The surface covered by this binder has two parts: a patch of strands bearing leucine and valine side chains, and a long loop where tryptophan, isoleucine and leucines lead into a stretch of glycine and proline. It belongs to an NfeD-like C-terminal domain-containing protein from Mycobacteriales, and the binder is a helical minibinder of 94 residues. All structures and binding changes described here are computed predictions, not observations.

Target sequence, possibly one domain of the protein: MEDPVLGSTGKLTSPIRGAGMLGEVLVAIRGGTELYIARSTEPLDAGTTVLVVTVHPGRIVDVVPWIPLDLGPGGDISK

Starting binder: SETRRDLREARALMRRDPRAARAIRFTLAVFRRQARGLAREEGVSPAEVRRRFRRALREHRRDLREAPAEVRTIRRTYRHEIAALKVLLAELDA

Predicted structure:
């Protein structure tokens, strides 16, 4: 672990049709976004907000659905 | 106490479901970063950080109760985030 992508959030730009299938995710990384190949254990629709939980070689990430917390003033910290 | 009960519940889920446990650990890492950011960068007191995360736990519990049963993925996400909040709050209380 060391990769700034790990633990970042993103949004799927194409669906993941199921385990073993690939989609695309636009990941929010400091000051910008980057496109990664996304895997999930379950089908996920395009537009789903996700959390990166594993980084693999070749710009491939494993993702899970994500629901942001409302932490009040100052809570929207992109880190 | 409620915090101890909540921690036991979160740990039980993680023991019985290894995939959930992995997701919860990553979720917890994100929440830990958010808690540290509030303290270090926003100057939020430890007590207020704890209050905000406790409120987030309450809101997530409510949202899960009200979520339609057919939205299986969303409900599982709430359960994982709720478990991570329970662990975090136990850490903040320590």
């Amino acid at each position: 672990m060391e990769d700034p992508v790990l633990g970042s959030t993103g949004k799927l730009t194409s669906p993941i049709r199921g385990a073993g299938m690939l989609g695309e995710v636009l990941v929010a990384i400091r000051g910008g976004t980057e496109l990664y190949i996304a895997r999930s254990t379950e089908p996920l629709d395009a537009g789903t907000t996700v959390l990166v939980v594993t980084v693999h070689p070749g710009r491939i990430v494993d993702v899970v659905p994500w629901i942001p917390l409302d932490l009040g003033p100052g809570g929207d910290i992109s880190k | 106490s409620e915090t101890r009960r909540d921690l036991r519940e979160a740990r039980a889920l993680m023991r019985r479901d290894p995939r959930a446990a992995r997701a919860i650990r990553f979720t917890l890492a994100v929440f830990r970063r958010q808690a540290r950011g509030l303290a270090r960068e926003e100057g939020v007191s430890p007590a207020e950080v704890r209050r905000r995360f406790r409120r987030a736990l309450r809101e997530h519990r409510r949202d899960l109760r009200e979520a339609p049963a057919e939205v299986r993925t969303i409900r599982r996400t709430y359960r994982h985030e709720i478990a991570a909040l329970k662990v975090l709050l136990a850490e903040l209380d320590a």

Every substitution is in the binder. Each variant is built on and compared with the reference, the best design so far, which at first is the starting binder.

Is p.Ala23Val with p.Tyr78Leu positive, negative or null for affinity? Ala23 has no steady partner, and Tyr78 rests against target Ile67. The prediction is positive, and this variant becomes the reference. Val23 reaches target Val64, while Leu78 stays on Ile67. The added nonpolar contact may explain the gain, though neither substitution is tested alone.

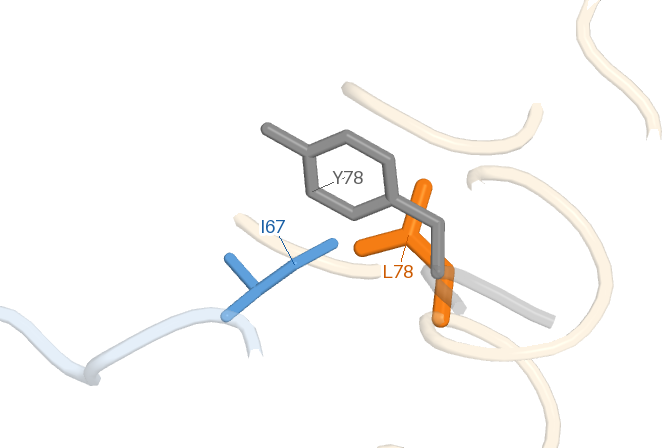
The p.Tyr78Leu substitution beside target Ile67, with the old side chain gray, the new one orange and the target blue. Throughout, dashed lines are the polar contacts of just the one model drawn; only those that persist from model to model count as bonds in the text.

Does binding get worse or better with p.Thr73Ser and p.Ile74Tyr? Thr73 hydrogen-bonds to target Glu42 and touches target Pro65, while Ile74 only grazes target Ile67. Predicted binding gets better, and both substitutions are carried forward. Ser73 keeps the hydrogen bond, and Tyr74 settles against Ile67. Fuller cover of that nonpolar side chain plausibly helps, though the credit belongs to the pair.

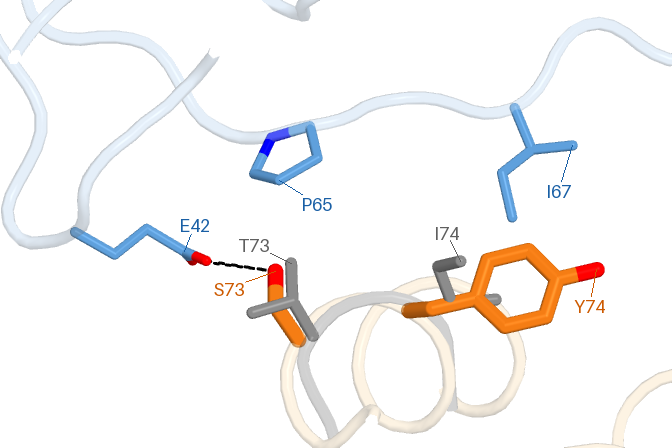
p.Thr73Ser and p.Ile74Tyr with target Glu42, Pro65 and Ile67.

Is a variant with p.Tyr74Phe and p.Arg76Lys worse at binding than the reference? Tyr74 lies on target Ile67, and Arg76 forms a salt bridge with target Glu42. No, they are predicted to be comparable, and the reference stays. Phe74 still covers Ile67, but Lys76 makes no lasting contact, so neither the hydroxyl nor the salt bridge appears essential.

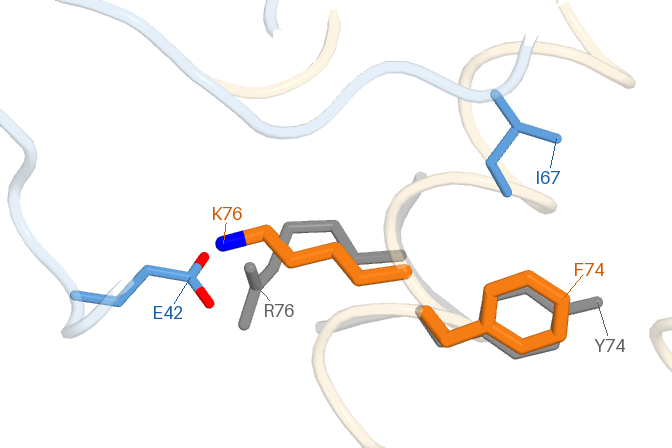
p.Tyr74Phe and p.Arg76Lys with target Glu42 and Ile67.

Where does p.Phe26His stand relative to the reference? Phe26 spans target Leu6, Leu51 and Val53. The variant is level in predicted binding and is not kept. His26 retains Leu6 and Val53, suggesting that a smaller, more polar ring covers this patch adequately.

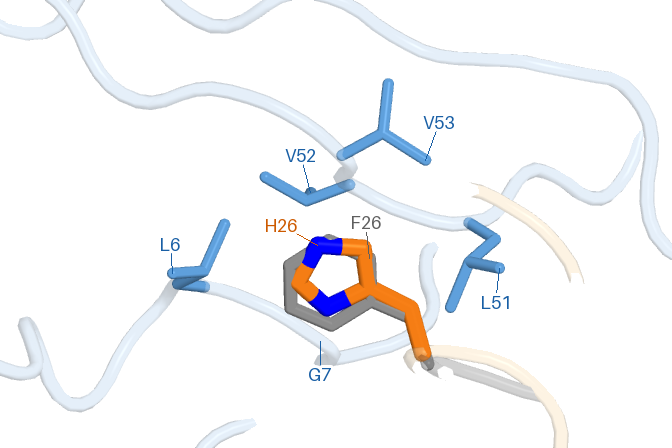
p.Phe26His with target Leu6, Leu51 and Val53.

How would you rate p.Phe26Glu, which puts an acid in place of the same ring over target Leu6, Leu51 and Val53? Its expected effect on affinity is null, so Phe26 remains. Glu26 touches all three, plus target Gly7. Its methylene groups may supply enough nonpolar surface to stand in for the ring.

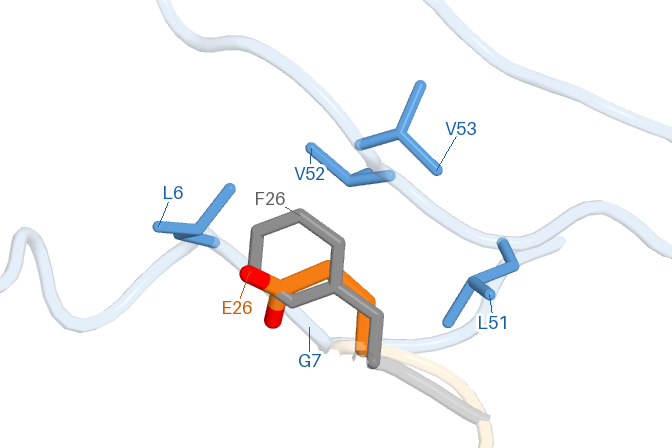
p.Phe26Glu with target Leu6, Gly7, Leu51 and Val53.

Can you tell whether binding gets worse or better with p.Phe31Arg and p.Phe53Ala? Phe31 contacts target Trp66 and Leu69, and Phe53 contacts target Leu69 and Leu71. It is predicted to get far worse, and the pair is dropped. Arg31 keeps both neighbors and hydrogen-bonds to the target backbone at Ile67 and Leu69, but Ala53 scarcely reaches Leu71. The new bonds probably cannot make up for lost nonpolar cover of the leucines, although either substitution could be responsible.

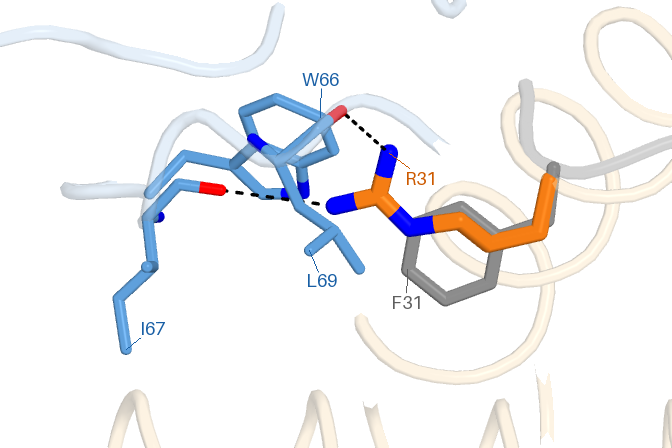
p.Phe31Arg with target Trp66, Ile67 and Leu69.

Is p.Leu78Val, which shortens a side chain resting on target Ile67, worse at binding than the reference? No, the two are comparable in the prediction, and Leu78 stays. Val78 only brushes Ile67, which perhaps matters little because binder Tyr74, Thr77 and Glu81 also surround it.

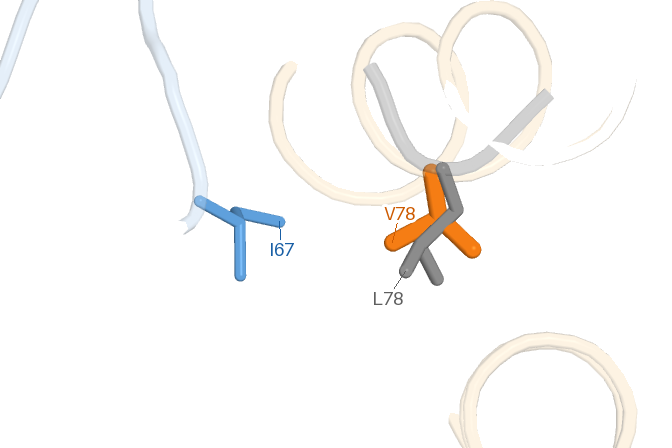
p.Leu78Val beside target Ile67.

Where does a variant with p.Arg52Lys and p.Phe53Gln stand? Arg52 hydrogen-bonds to the backbone of target Leu71 and lies along target Gly72 and Pro73, while Phe53 covers target Leu69 and Leu71. It falls far behind the reference in predicted binding and is set aside. The binder cannot be placed reliably on the target, so its new contacts are unknown. Losing arginine's reach, the nonpolar ring, or both may loosen the hold on the loop.

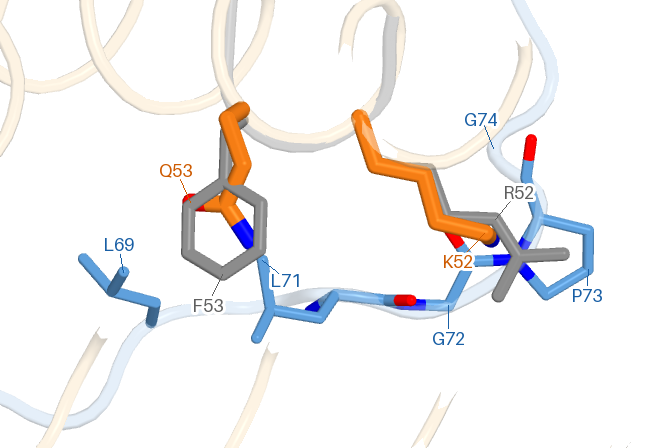
p.Arg52Lys and p.Phe53Gln laid onto the reference pose, with target Leu69, Leu71, Gly72 and Pro73.

Is p.Arg52Val alone positive, negative or null for affinity? It replaces the arginine that meets target Leu71, Gly72 and Pro73. The prediction is strongly negative, so Arg52 stays. Val52 finds no steady partner, the binder shifts, and binder Arg55 and His60 lose contacts with the loop. A long hydrogen-bond donor here seems to help anchor the whole arrangement.

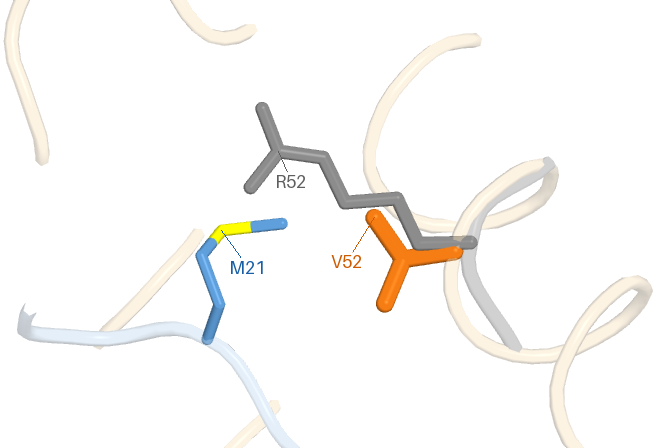
p.Arg52Val with target Met21, the old binder laid onto the new pose.

Does binding improve or decline with p.Phe31Tyr and p.Glu81Gln? Phe31 sits against target Trp66 and Leu69, while Glu81 touches target Ile67 and hydrogen-bonds to its backbone. Neither, by the prediction, and the reference is unchanged. Both new residues preserve those contacts, and Gln81 also meets Trp66. Their similar shapes probably let them do the same jobs.

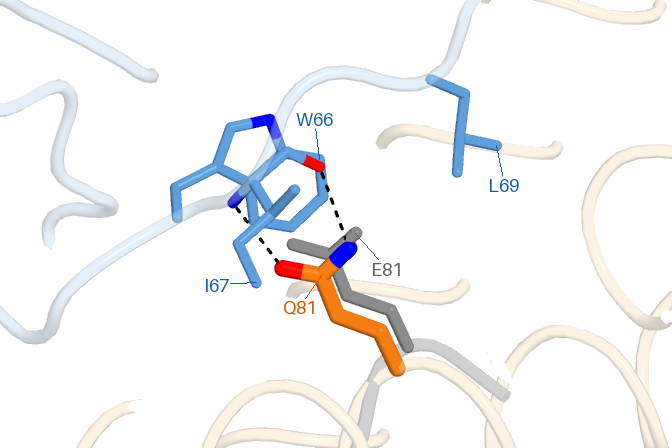
p.Glu81Gln with target Trp66, Ile67 and Leu69.

Does a variant with p.Ala56Ile and p.Glu81Ser bind less well than the reference? Ala56 touches target Leu69, and Glu81 bonds to the backbone of target Ile67. No, computed binding is similar, and neither substitution is kept. Ile56 reaches both Leu69 and target Leu71, whereas Ser81 loses the hydrogen bond and only skims Leu69. Either that bond is dispensable or the added packing offsets its loss.

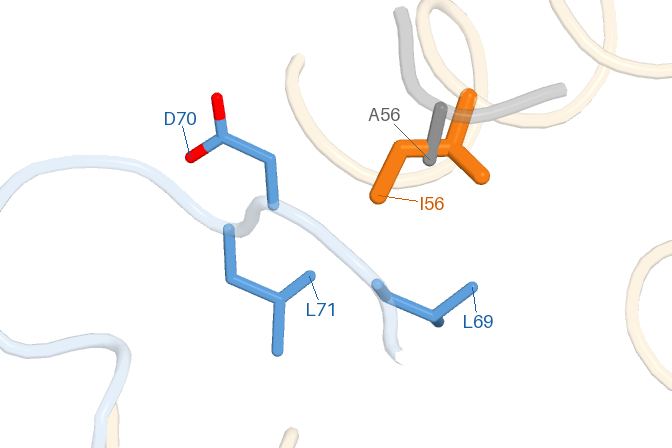
p.Ala56Ile with target Leu69, Asp70 and Leu71.

Where would you place p.Phe26Ala with p.Glu48Asp? Phe26 covers target Leu6, Leu51 and Val53, and Glu48 just grazes target Pro73. Predicted binding is level with the reference, which stays. Ala26 still meets Leu51 and Val53, Asp48 has no steady contact, and binder Val23 now reaches Val53. The strand patch apparently does not require a large side chain.

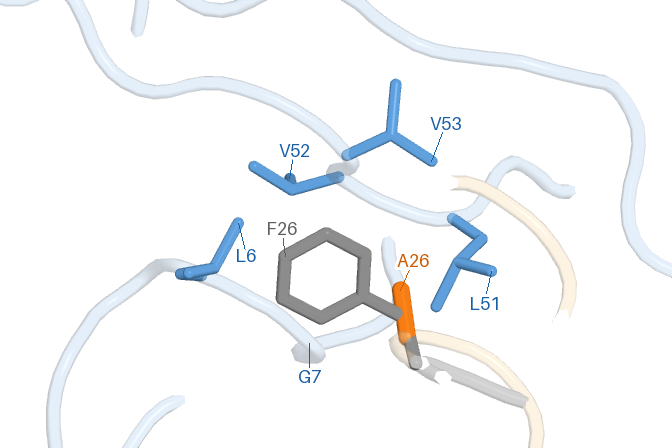
p.Phe26Ala with target Leu6, Leu51 and Val53.

How would you rate p.Thr77Val with p.Glu81Tyr for affinity? Thr77 lies against target Trp66 and Ile67, and Glu81 holds the Ile67 backbone. The pair is predicted to be strongly negative and is dropped. Val77 touches target Pro65 and Ile67, while Tyr81 keeps the backbone bond and spreads over target Trp66, Ile67 and Leu69. However, binder His60, Leu78 and Leu85 all lose their packing on the loop. The bulky ring may displace these neighbors, but its effect cannot be separated from that of Val77.

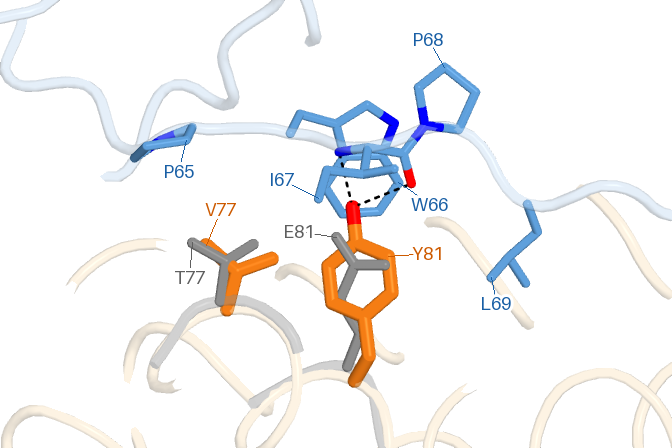
p.Thr77Val and p.Glu81Tyr with target Pro65 through Leu69.

Does binding get worse or better with p.Phe26Val, which replaces the ring over target Leu6, Leu51 and Val53? Better, according to the prediction, and this variant becomes the reference. Val26 keeps Leu51 and Val53, while binder Val23 gains target Val53 and binder Val30 gains target Gly7. A compact, branched, nonpolar residue may let the helix fit more snugly than the longer side chains do, while filling more space than alanine.

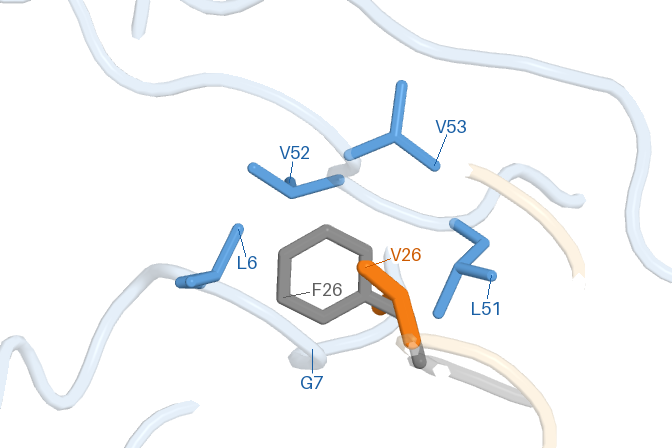
p.Phe26Val with target Gly7, Leu51 and Val53.

Is p.His60Glu, which changes a residue resting on target Leu69, worse at binding than the reference? No, they are expected to be comparable, and His60 stays. Glu60 also lies against Leu69, so the contact does not seem to depend on a ring.

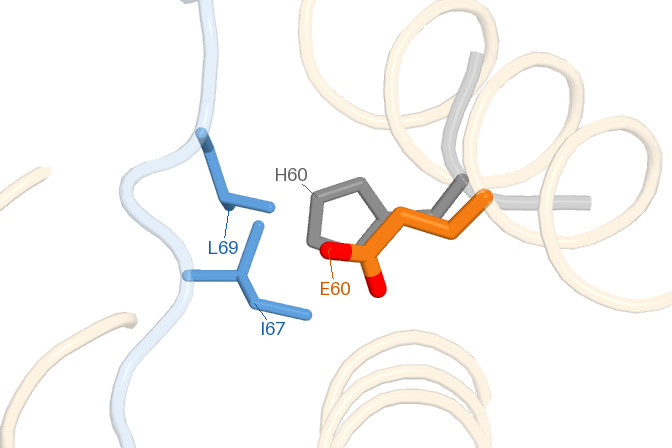
p.His60Glu with target Ile67 and Leu69.

Where does a variant with p.Val26Ser and p.His60Phe stand? Val26 touches target Leu51 and Val53, and His60 touches target Leu69. It is far behind the reference in modelled binding and is not kept. The binder shifts, and neither new residue holds a steady contact. Serine may offer the strands too little nonpolar surface, or phenylalanine may fit poorly by the loop. Since position 26 accepts alanine and polar residues in other variants, serine cannot be assumed to be the cause.

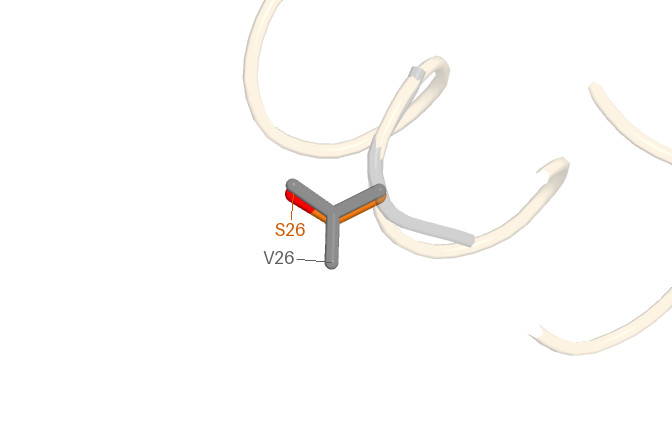
p.Val26Ser with the old binder laid onto the new pose and no target residue near enough to draw.

Is p.Phe53Trp with p.Glu81Leu positive, negative or null for affinity? Phe53 bridges target Leu69 and Leu71, while Glu81 contacts target Trp66 and Ile67 and bonds to the latter's backbone. The prediction is negative, and the reference stays. Trp53 keeps only Leu71, Leu81 retains the packing without the hydrogen bond, and binder Leu85 leaves Leu69. Thinner cover of Leu69 may contribute, though neither substitution is isolated.

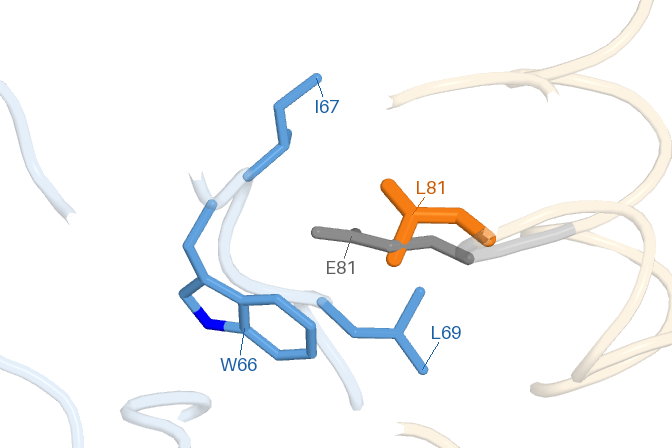
p.Glu81Leu with target Trp66, Ile67 and Leu69.

Can you tell whether binding gets worse or better with p.Arg22Met? Arg22 hydrogen-bonds to target Thr54. Neither is predicted, so Arg22 remains. Met22 leans on target Val53 instead, apparently trading a polar contact for a nonpolar one of similar worth.

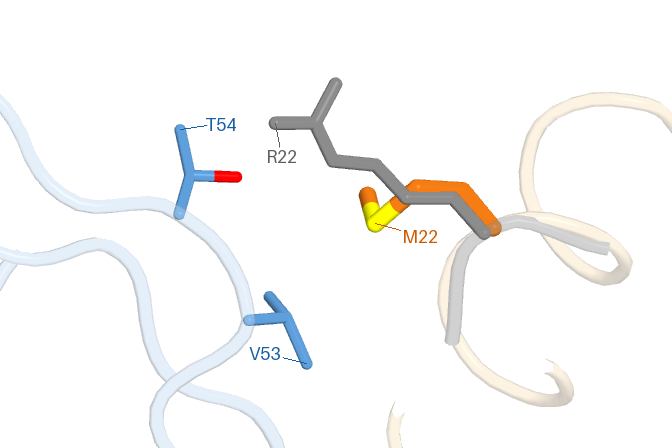
p.Arg22Met with target Val53 and Thr54.

The best design of the series carries p.Ala23Val, p.Phe26Val, p.Thr73Ser, p.Ile74Tyr and p.Tyr78Leu. Its predicted binding is far better than that of the starting binder, and its interface is modelled with confidence.

Final binder: SETRRDLREARALMRRDPRAARVIRVTLAVFRRQARGLAREEGVSPAEVRRRFRRALREHRRDLREAPAEVRSYRRTLRHEIAALKVLLAELDA

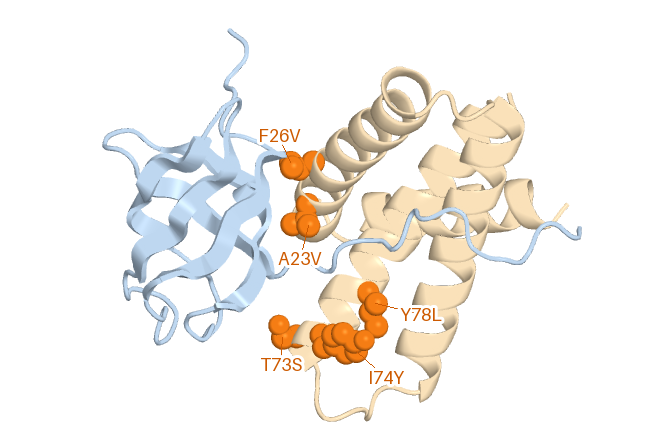
The final complex, with the target pale blue, the binder pale orange and the side chains that differ from the start as orange spheres.

Against this target, the predictions favor a binder that encloses the loop's nonpolar side chains and hydrogen-bonds to its backbone. The clearest preference is for arginine at binder position 52, reaching the backbone of target Leu71. Phenylalanine or tyrosine at binder position 31 and phenylalanine at 53 cover target Trp66, Leu69 and Leu71. Every variant that replaces Phe53 falls behind, though each carries a second substitution. Around target Ile67, the favored binder arrangement is an aromatic ring at 74, threonine at 77, a modest aliphatic residue at 78, and glutamate or glutamine at 81.

On the target's strands, the predictions favor compact valines at binder positions 23 and 26, although 26 tolerates considerable variety. Binder positions 22 and 76 also allow some freedom. What they suggest avoiding is shortening Arg52, removing the rings at 31 and 53 together, and combinations that pull neighboring binder residues off target Leu69, even when the new side chains add contacts of their own.